Interviewer: The target is the zinc uptake regulation protein from Pseudomonadota.

Target sequence: MMAMSHQHSAADRAEHIAEAERRCTAANESLTPLRKRVFELLIDQHGPAKAYDLLPLLDGEKQAKPPTIYRALDFLVRMGLAHRIESMNAFVACEIGSCERSTIFLICEKCGGAEEFDAGHALVDLTDAAKKDGFAIRRTMIEASGVCGACQSAV

Starting minibinder sequence: SLEARQAAIEGQIATVKAKMAAIEVMLEITDDMQDALRAIGGGESERLIRKLKAINKVLIPMYIALYIEKERLERQLRQTNLRIAKQ

Predicted starting complex, target first:
């Protein structure tokens, strides 16, 4: 039997939230109720989510407006808790342990799902070239699009 | 020149940010007016609230488009800054 991990999505969800709180505290920042709520919405999405689609999902006495949600999303990206998928103008929550480093996102054109992979050392040449030019890379994101295994099987 | 391109992009970003700030103020005003009208109540207040919501339906997509343009310009500025640093 293969090693079993991540058997419970609820446990993974709680760990994502705990990591988000830890990162904010370590940076002397606050994961306000709104910021936390937007992060929770991102965790719960199947794939990348656009701000416009998140707006109706925010509960409250007043409907959130784009400046409010974009400020929360920008905060989450700055904290490494979310990534902006530039090709889609959409956002996706970062998986635990991958937010500090180079990340590869594989986006399915059929279902819209996104998978996140740590690039590991695959980008050493990029890092070396940037350093020789005096640029300190803080984060690298690679977006690739195609068709996921599930969608290939459905054809 | 690269410096002239940098300054042009910086000016474009400032313009887009100013437009975004204006829409933020408009959205705040429409929210405040809706709250006041809800406190008053009645058919006329409900009619005016519907008009304010209609204005927001125009403002929201405008803000989103400006945000996307701001992100595009900021990417261009970063690339221009890298080229300047190589000189």
């Amino acid at each position: 039997m293969m090693a079993m991990s991540h058997q419970h999505s609820a446990a993974d969800r709680a760990e994502h939230i705990a990591e988000a709180e830890r990162r904010c505290t370590a940076a002397n920042e606050s994961l306000t109720p709104l910021r936390k709520r937007v992060f929770e919405l991102l965790i719960d999405q199947h794939g990348p989510a656009k701000a416009y689609d998140l707006l109706p999902l925010l509960d409250g006495e007043k409907q959130a407006k784009p400046p409010t949600i974009y400020r929360a999303l920008d905060f989450l990206v700055r904290m490494g808790l979310a990534h902006r998928i530039e090709s889609m103008n959409a956002f996706v929550a970062c998986e635990i342990g991958s937010c500090e480093r180079s990340t590869i996102f594989l986006i399915c054109e059929k279902c819209g799902g996104a998978e996140e992979f740590d690039a590991g050392h695959a980008l050493v040449d990029l890092t070396d070239a940037a350093k020789k030019d005096g640029f300190a890379i803080r984060r690298t994101m690679i977006e690739a699009s195609g068709v996921c295994g599930a969608c290939q099987s459905a054809v | 020149s690269l410096e002239a391109r940098q300054a042009a992009i910086e000016g474009q970003i400032a313009t887009v940010k100013a437009k975004m700030a204006a829409i933020e103020v408009m959205l705040e005003i429409t929210d405040d007016m809706q709250d006041a009208l809800r406190a008053i109540g009645g058919g006329e207040s409900e009619r005016l609230i519907r008009k304010l919501k209609a204005i927001n339906k125009v403002l929201i997509p405008m803000y989103i488009a400006l945000y996307i343009e701001k992100e595009r310009l900021e990417r261009q500025l970063r690339q221009t800054n890298l080229r300047i640093a190589k000189q």

Designer: Every structure and every change in binding here is predicted, not measured.

Interviewer: The first candidate is I64V+Y67F. What do those binder residues touch?

Designer: Both sit on helix 2. Ile64 rests against the target's Tyr52, Pro66 and Tyr70, while Tyr67 meets Tyr70 and hydrogen-bonds to target Asp74. The candidate comes out far behind in the prediction, with no reliable placement, so the start remains the baseline. Valine is shorter and phenylalanine lacks the hydroxyl; either loss could matter.

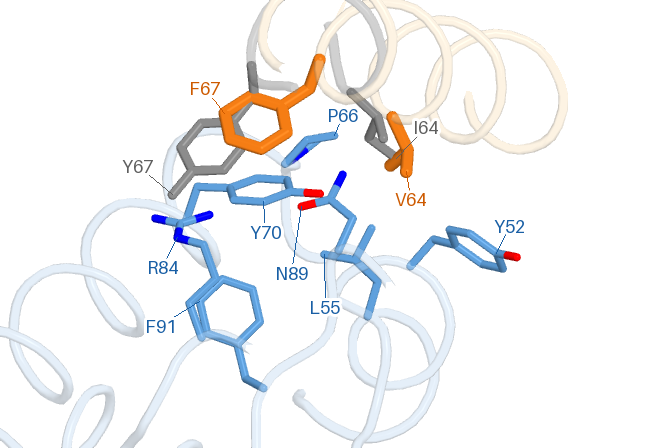
Y67F and I64V near target Tyr52, Pro66 and Tyr70, with old side chains gray, new ones orange and target residues blue. Here and below, any dashes link polar atoms that lie close in one sampled model; the text counts only contacts that most of the models share.

Interviewer: What about D31Q+E71Y?

Designer: Asp31, on helix 1, forms a salt bridge with target Lys65. Glu71, on helix 2, forms one with target Arg84 but lies near the target's negative Asp74. This pair comes out behind, and its bound arrangement is uncertain. Both charges are removed and a bulky ring is added, so I cannot single out a cause.

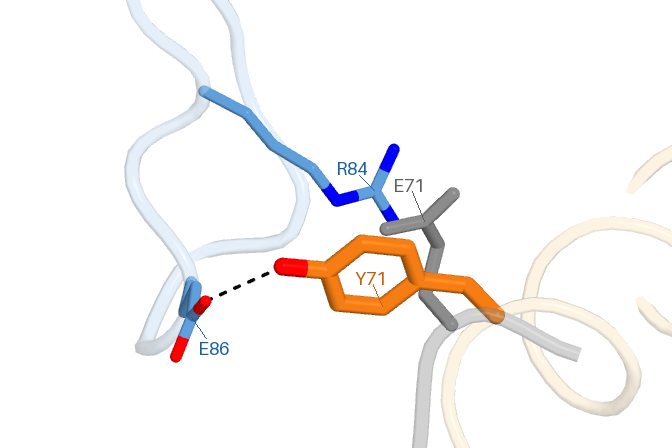
E71Y beside target Arg84 and Glu86.

Interviewer: How does I60D+L82F fare?

Designer: On helix 2, Ile60 touches target Tyr52 and Pro66, while Leu82 has no lasting contact. The prediction puts it ahead, and both mutations enter the baseline. Asp60 keeps only the Pro66 contact, Phe82 grazes target Phe135, and binder Asp31 gains a salt bridge to target Lys62. An extra acid may suit the target's nearby lysine-bearing loop, though neither mutation is tested alone.

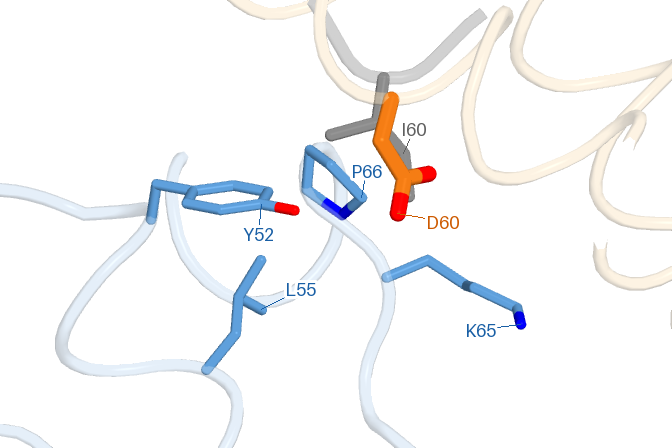
I60D among target Tyr52, Leu55, Lys65 and Pro66.

Interviewer: And I68K+K86D?

Designer: Also on helix 2, Ile68 leans on target Asn89, and Lys86 pairs with target Asp133. The candidate falls far behind, without a dependable docked structure. Putting a charge into a packing position may be costly, as may replacing a salt bridge with two acids.

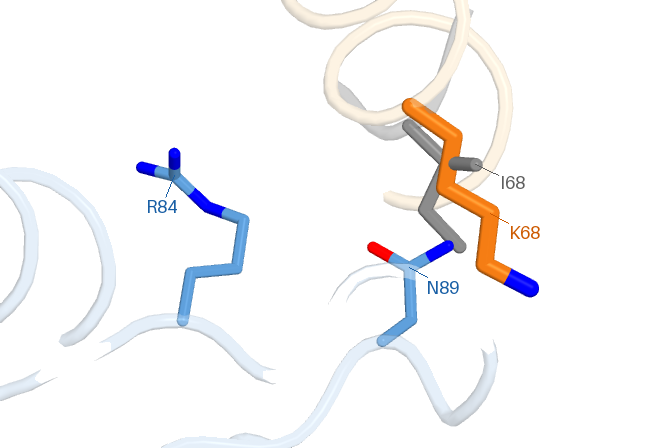
I68K near target Arg84 and Asn89.

Interviewer: What happens with Y63G+Y67T?

Designer: Tyr63, on helix 2, covers the target's Pro66, Pro67 and Tyr70, and Tyr67 lies against target Tyr70 and Asp74, hydrogen-bonding to the latter. This comes out far behind in the prediction, and no convincing complex emerges. Removing both rings probably strips away much of the surface that fits this target helix, and glycine may also loosen the binder's own helix.

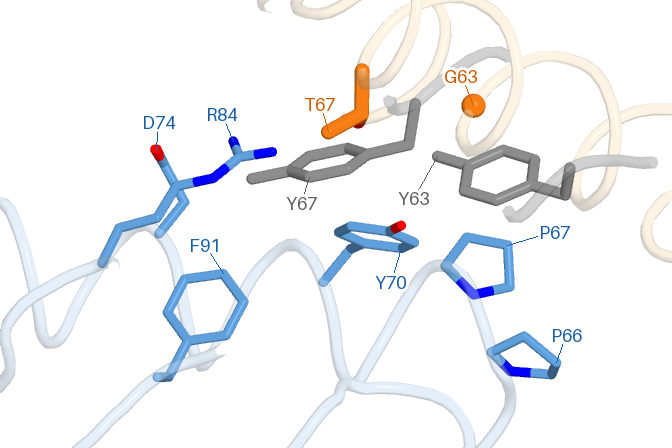
Y67T and Y63G facing target Pro66, Pro67, Tyr70 and Asp74.

Interviewer: Where does D35Y+Y63A land?

Designer: Asp35, on helix 1, makes a salt bridge with target Lys62, and Tyr63 spans the target's two prolines and Tyr70. It lands far behind, with its position on the target unresolved. Alanine suits a helix but cannot fill a ring's space, which suggests lost packing, although the missing salt bridge could contribute.

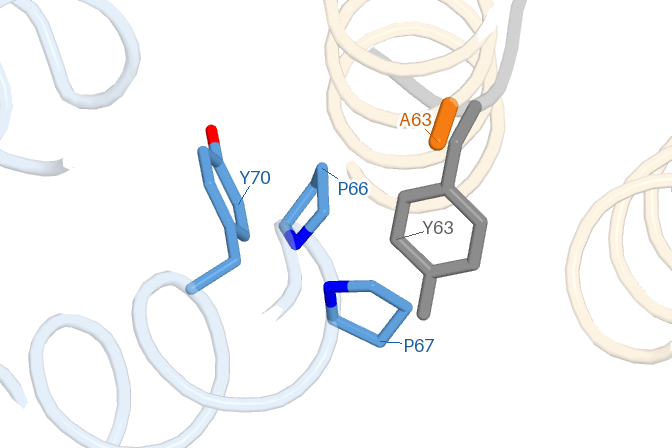
Y63A opposite target Pro66, Pro67 and Tyr70.

Interviewer: What does L27F+I64W do?

Designer: Leu27, on helix 1, contacts target Lys65 and Pro67, while Ile64 nestles among target Tyr52, Pro66 and Tyr70. The prediction leaves this candidate far behind and gives no trustworthy contacts. Tryptophan may be too large for the space at 64, but the phenylalanine's effect cannot be separated out.

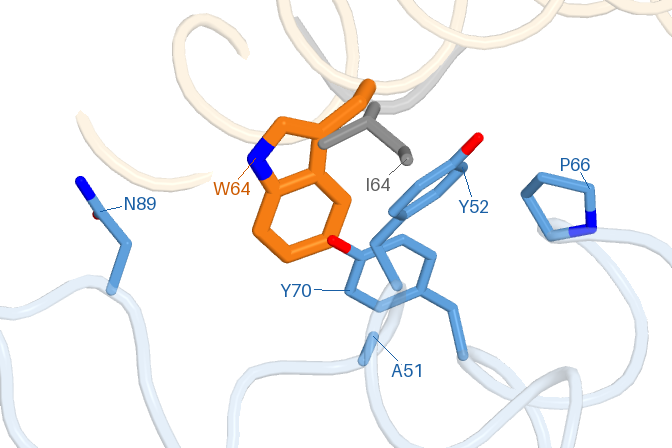
I64W, laid onto the earlier design's pose, near target Tyr52, Pro66, Tyr70 and Asn89.

Interviewer: How about Y63F+Y67V?

Designer: These binder tyrosines share target Tyr70, with Tyr63 also on the prolines and Tyr67 bonded to target Asp74. The pair comes out behind. Phe63 retains the same partners, whereas Val67 reaches only Tyr70. Losing the contact and hydrogen bond with Asp74 seems the likelier cost.

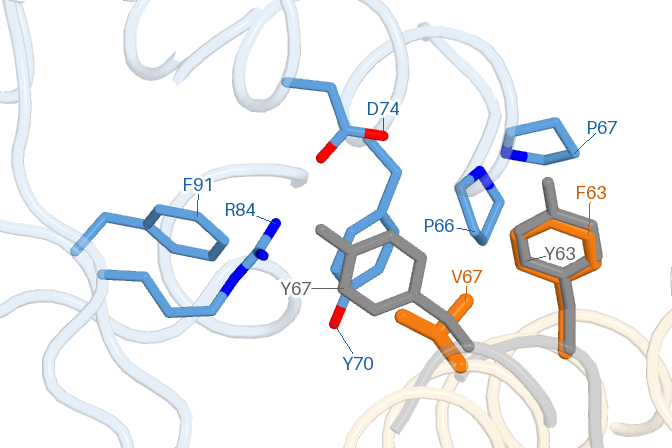
Y63F and Y67V alongside target Pro66, Pro67, Tyr70 and Asp74.

Interviewer: And Y63N+R75Y?

Designer: Tyr63 lies over the target's proline patch. Arg75, further along helix 2, forms a salt bridge with target Glu86, though it is close to the target's positive Arg84. This one trails far behind, with no settled binding mode. A small polar asparagine is probably a poor substitute for the ring, and tyrosine cannot supply arginine's charge.

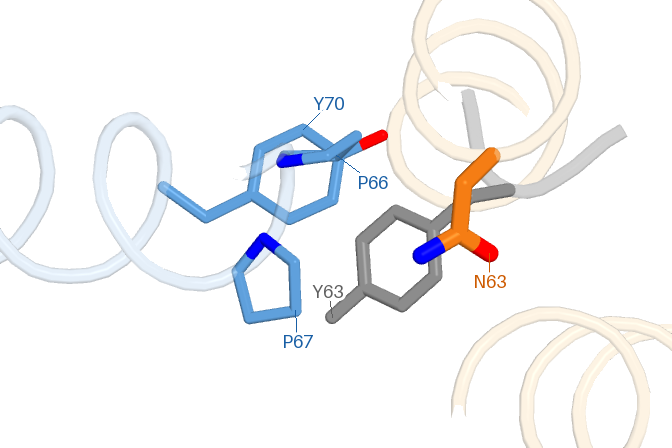
Y63N next to target Pro66, Pro67 and Tyr70.

Interviewer: What comes of S1G+E71N?

Designer: Ser1, at the binder's tip, has no regular partner. Glu71 rests on target Arg84, still near the like-charged Asp74. The result is about level, so the baseline stays. Gly1 remains free and Asn71 still meets Arg84, suggesting that the negative charge at 71 is dispensable.

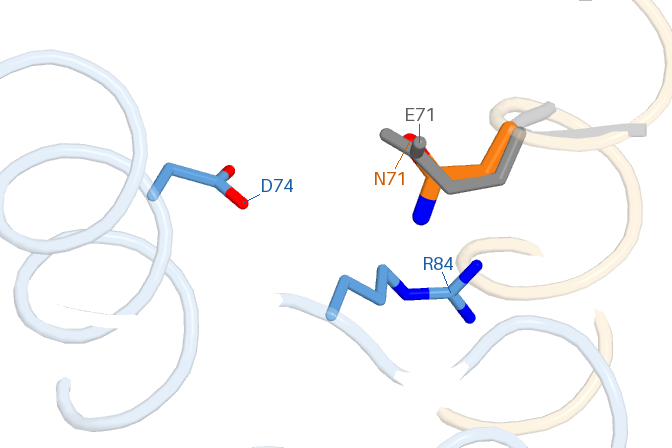
E71N with target Asp74 and Arg84.

Interviewer: What about V16T+A54K?

Designer: Neither Val16 on helix 1 nor Ala54 on helix 2 consistently touches the target. The candidate roughly ties in the prediction and is not kept. The new residues make no steady contact either, which probably explains the indifference.

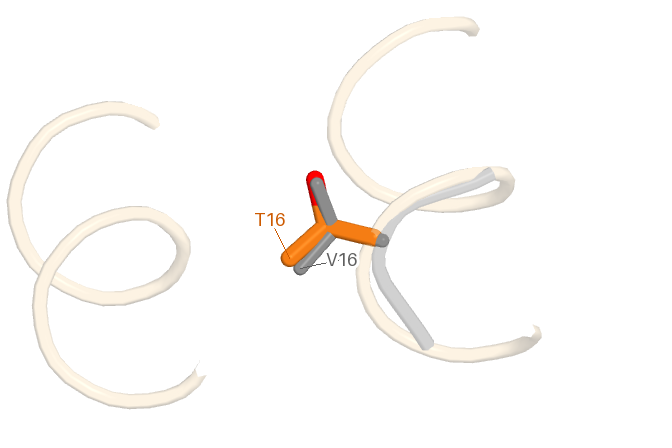
V16T, with no target residue close enough to draw.

Interviewer: How does Y63D+Y67F compare?

Designer: Tyr63 sits on target Pro66, Pro67 and Tyr70, and Tyr67 supplies the hydrogen bond to target Asp74. It comes out far behind and cannot be placed with confidence. Aspartate would bring a charge to a largely nonpolar patch, while phenylalanine gives up the bonding hydroxyl. Both could hurt.

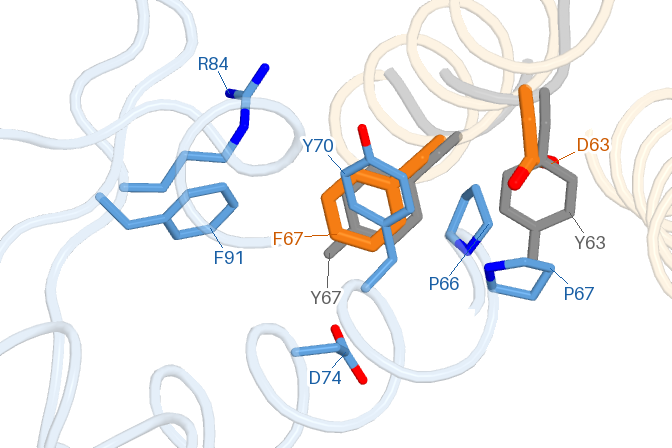
Y67F and Y63D across from target Pro66, Pro67, Tyr70 and Asp74.

Interviewer: What happens with L27Y+E71N?

Designer: Leu27 lies against target Lys65 and Pro67, and Glu71 against target Arg84. This candidate comes out ahead in the prediction and becomes the baseline. Tyr27 keeps both partners and adds target Pro66, while Asn71 only brushes Arg84. Binder Asn56 now touches and hydrogen-bonds to target Gln63, and binder Asp31 loses its bridge to Lys62. Since E71N made little difference alongside S1G, the tyrosine's broader coverage is the likelier source of the gain.

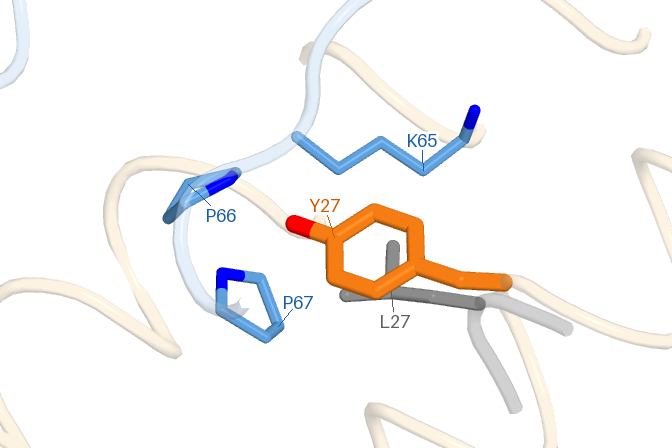
L27Y beside target Lys65, Pro66 and Pro67.

Interviewer: And Y63F+Y67R?

Designer: Tyr63 holds its usual patch. Tyr67 now touches target Tyr70, Asp74 and Phe91, with hydrogen bonds to Asp74 and Arg84. The prediction is about even, leaving the baseline unchanged. Phe63 preserves the packing. Arg67 meets Tyr70 and forms a salt bridge with Asp74, but approaches the positive Arg84, and binder Ile64 loses touch with Tyr70. The gains and losses plausibly cancel.

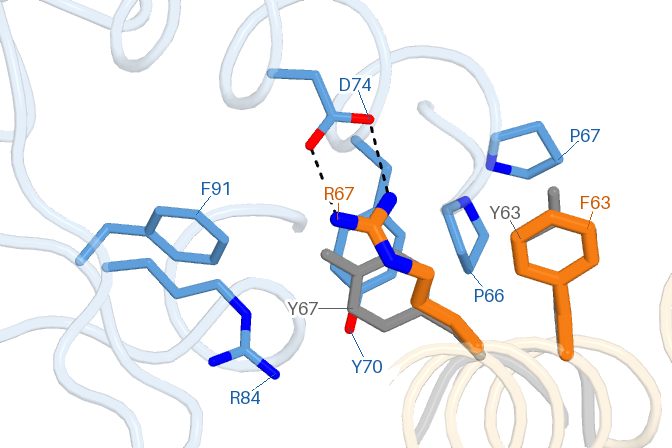
Y67R and Y63F near target Pro66, Tyr70, Asp74, Arg84 and Phe91.

Interviewer: Where does A21E+N56D land?

Designer: Ala21, on helix 1, has no stable contact, and Asn56, on helix 2, hydrogen-bonds to target Gln63. It lands about level and is not carried forward. Glu21 stays unengaged, Asp56 trades Gln63 for a salt bridge with target Lys65, and binder Asp60 gains a hydrogen bond to target Tyr52. One set of polar contacts appears to replace another of similar worth.

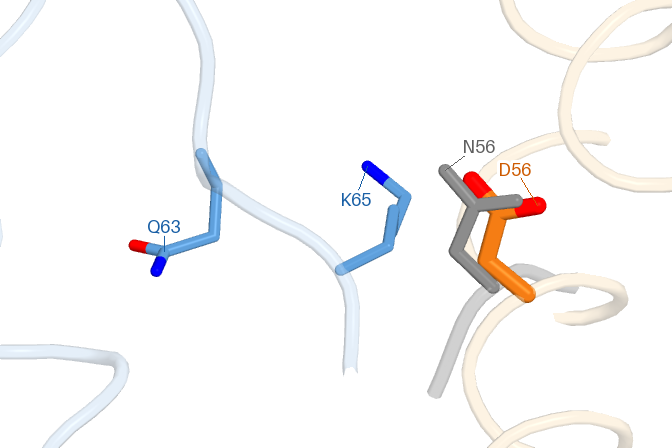
N56D with target Gln63 and Lys65.

Interviewer: How does Y27W+D31Q fare?

Designer: Tyr27 covers target Lys65, Pro66 and Pro67, and Asp31 pairs with that same lysine. The prediction puts it far behind, with no credible bound structure. Tryptophan's double ring may not fit where tyrosine does, though this pair alone cannot distinguish that from the lost salt bridge.

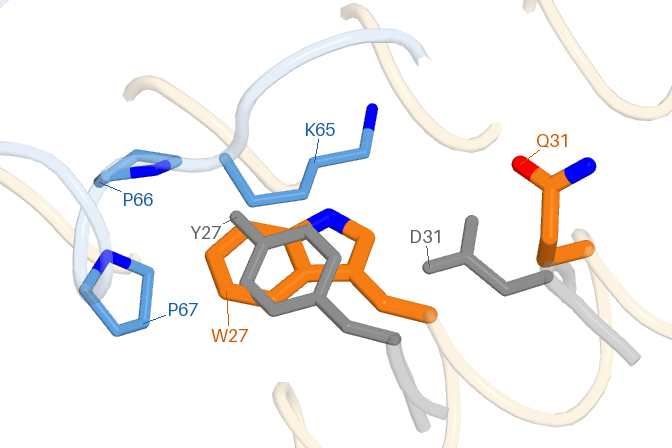
Y27W and D31Q facing target Lys65, Pro66 and Pro67.

Interviewer: What does V16I+K19M do?

Designer: Val16 and Lys19 are helix 1 residues without persistent target contacts. The candidate comes out neither ahead nor behind, and the baseline stands. Ile16 and Met19 likewise find no partner, so the interface probably has little to respond to.

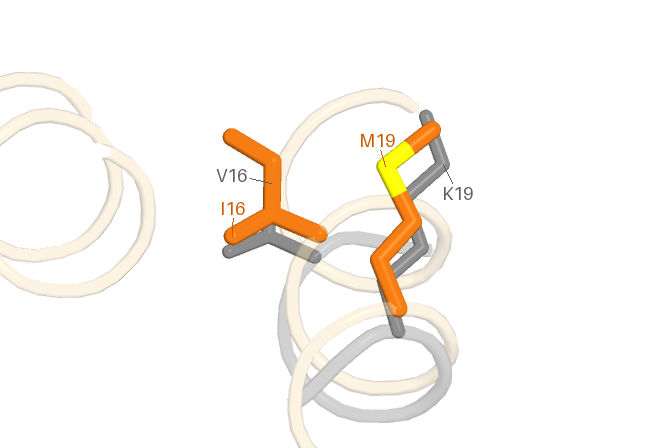
V16I and K19M, with no target residue within drawing range.

Interviewer: What about D31Q+N71K?

Designer: Asp31 has its salt bridge to target Lys65, and Asn71 just skims target Arg84. This comes out ahead, and both mutations are kept. Gln31 hydrogen-bonds to Lys65 and rests on target Lys62. Lys71 lies along Arg84, while binder Tyr67 loses its hydrogen bond to that arginine. Added packing may help, as may a positive charge near target Asp74, but the credit cannot be divided. Because D31Q is tolerated here, its earlier partners, E71Y and Y27W, look more responsible for those setbacks.

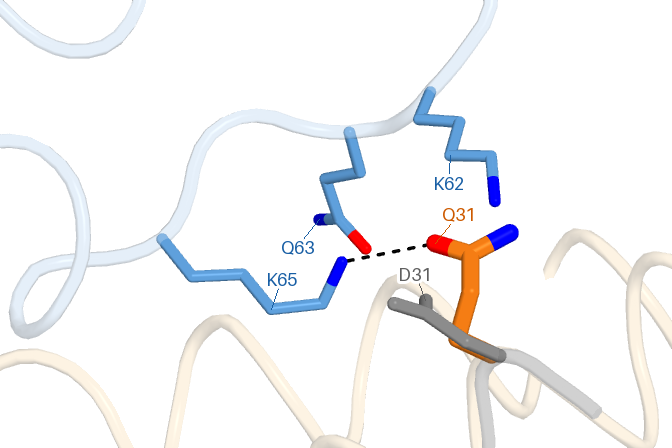
D31Q near target Lys62, Gln63 and Lys65.

Interviewer: Which design is best overall?

Designer: That one, carrying L27Y+D31Q+I60D+E71K+L82F relative to the start. It comes out far ahead of the start in the prediction, with a confidently modelled interface.

Its sequence is: SLEARQAAIEGQIATVKAKMAAIEVMYEITQDMQDALRAIGGGESERLIRKLKAINKVLDPMYIALYIEKKRLERQLRQTNFRIAKQ

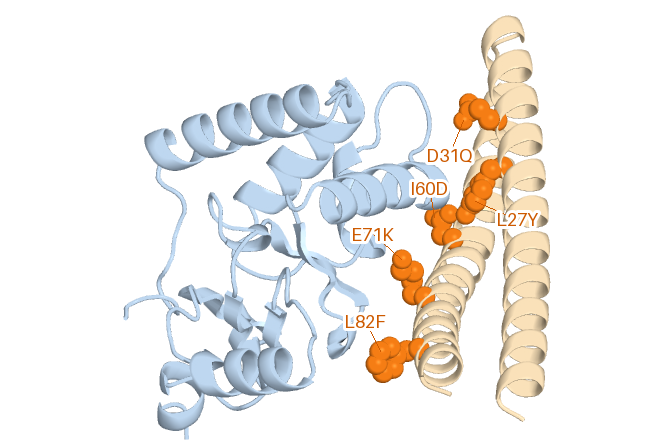
The whole final complex, with the target pale blue, the binder pale orange and side chains that differ from the start as orange spheres.

Interviewer: So what does this target want from a binder?

Designer: The predictions favor close packing over the target's Pro66, Pro67 and Tyr70. On the binder, that means tyrosine at 27, an aromatic ring at 63, where phenylalanine keeps tyrosine's contacts, and isoleucine at 64. Position 67 seems to need a side chain that both covers Tyr70 and bonds to target Asp74, as tyrosine or arginine can.

Around that core, they favor polar partners for the target's loop: Gln31 for Lys62 and Lys65, and Lys53 and Asn56 for Gln63, with Lys53 making a backbone hydrogen bond. Binder Glu24 and Asp60 flank the prolines, while Ile68, Lys71 and Arg75 meet target Asn89, Arg84 and Glu86 respectively.

They disfavor small or charged replacements at 63, short side chains or phenylalanine at 67, tryptophan at 27 or 64, and lysine at 68, although each warning rests on paired mutations. Changes at binder positions 16, 19 and 54, which lack steady contacts, leave predicted binding about where it was.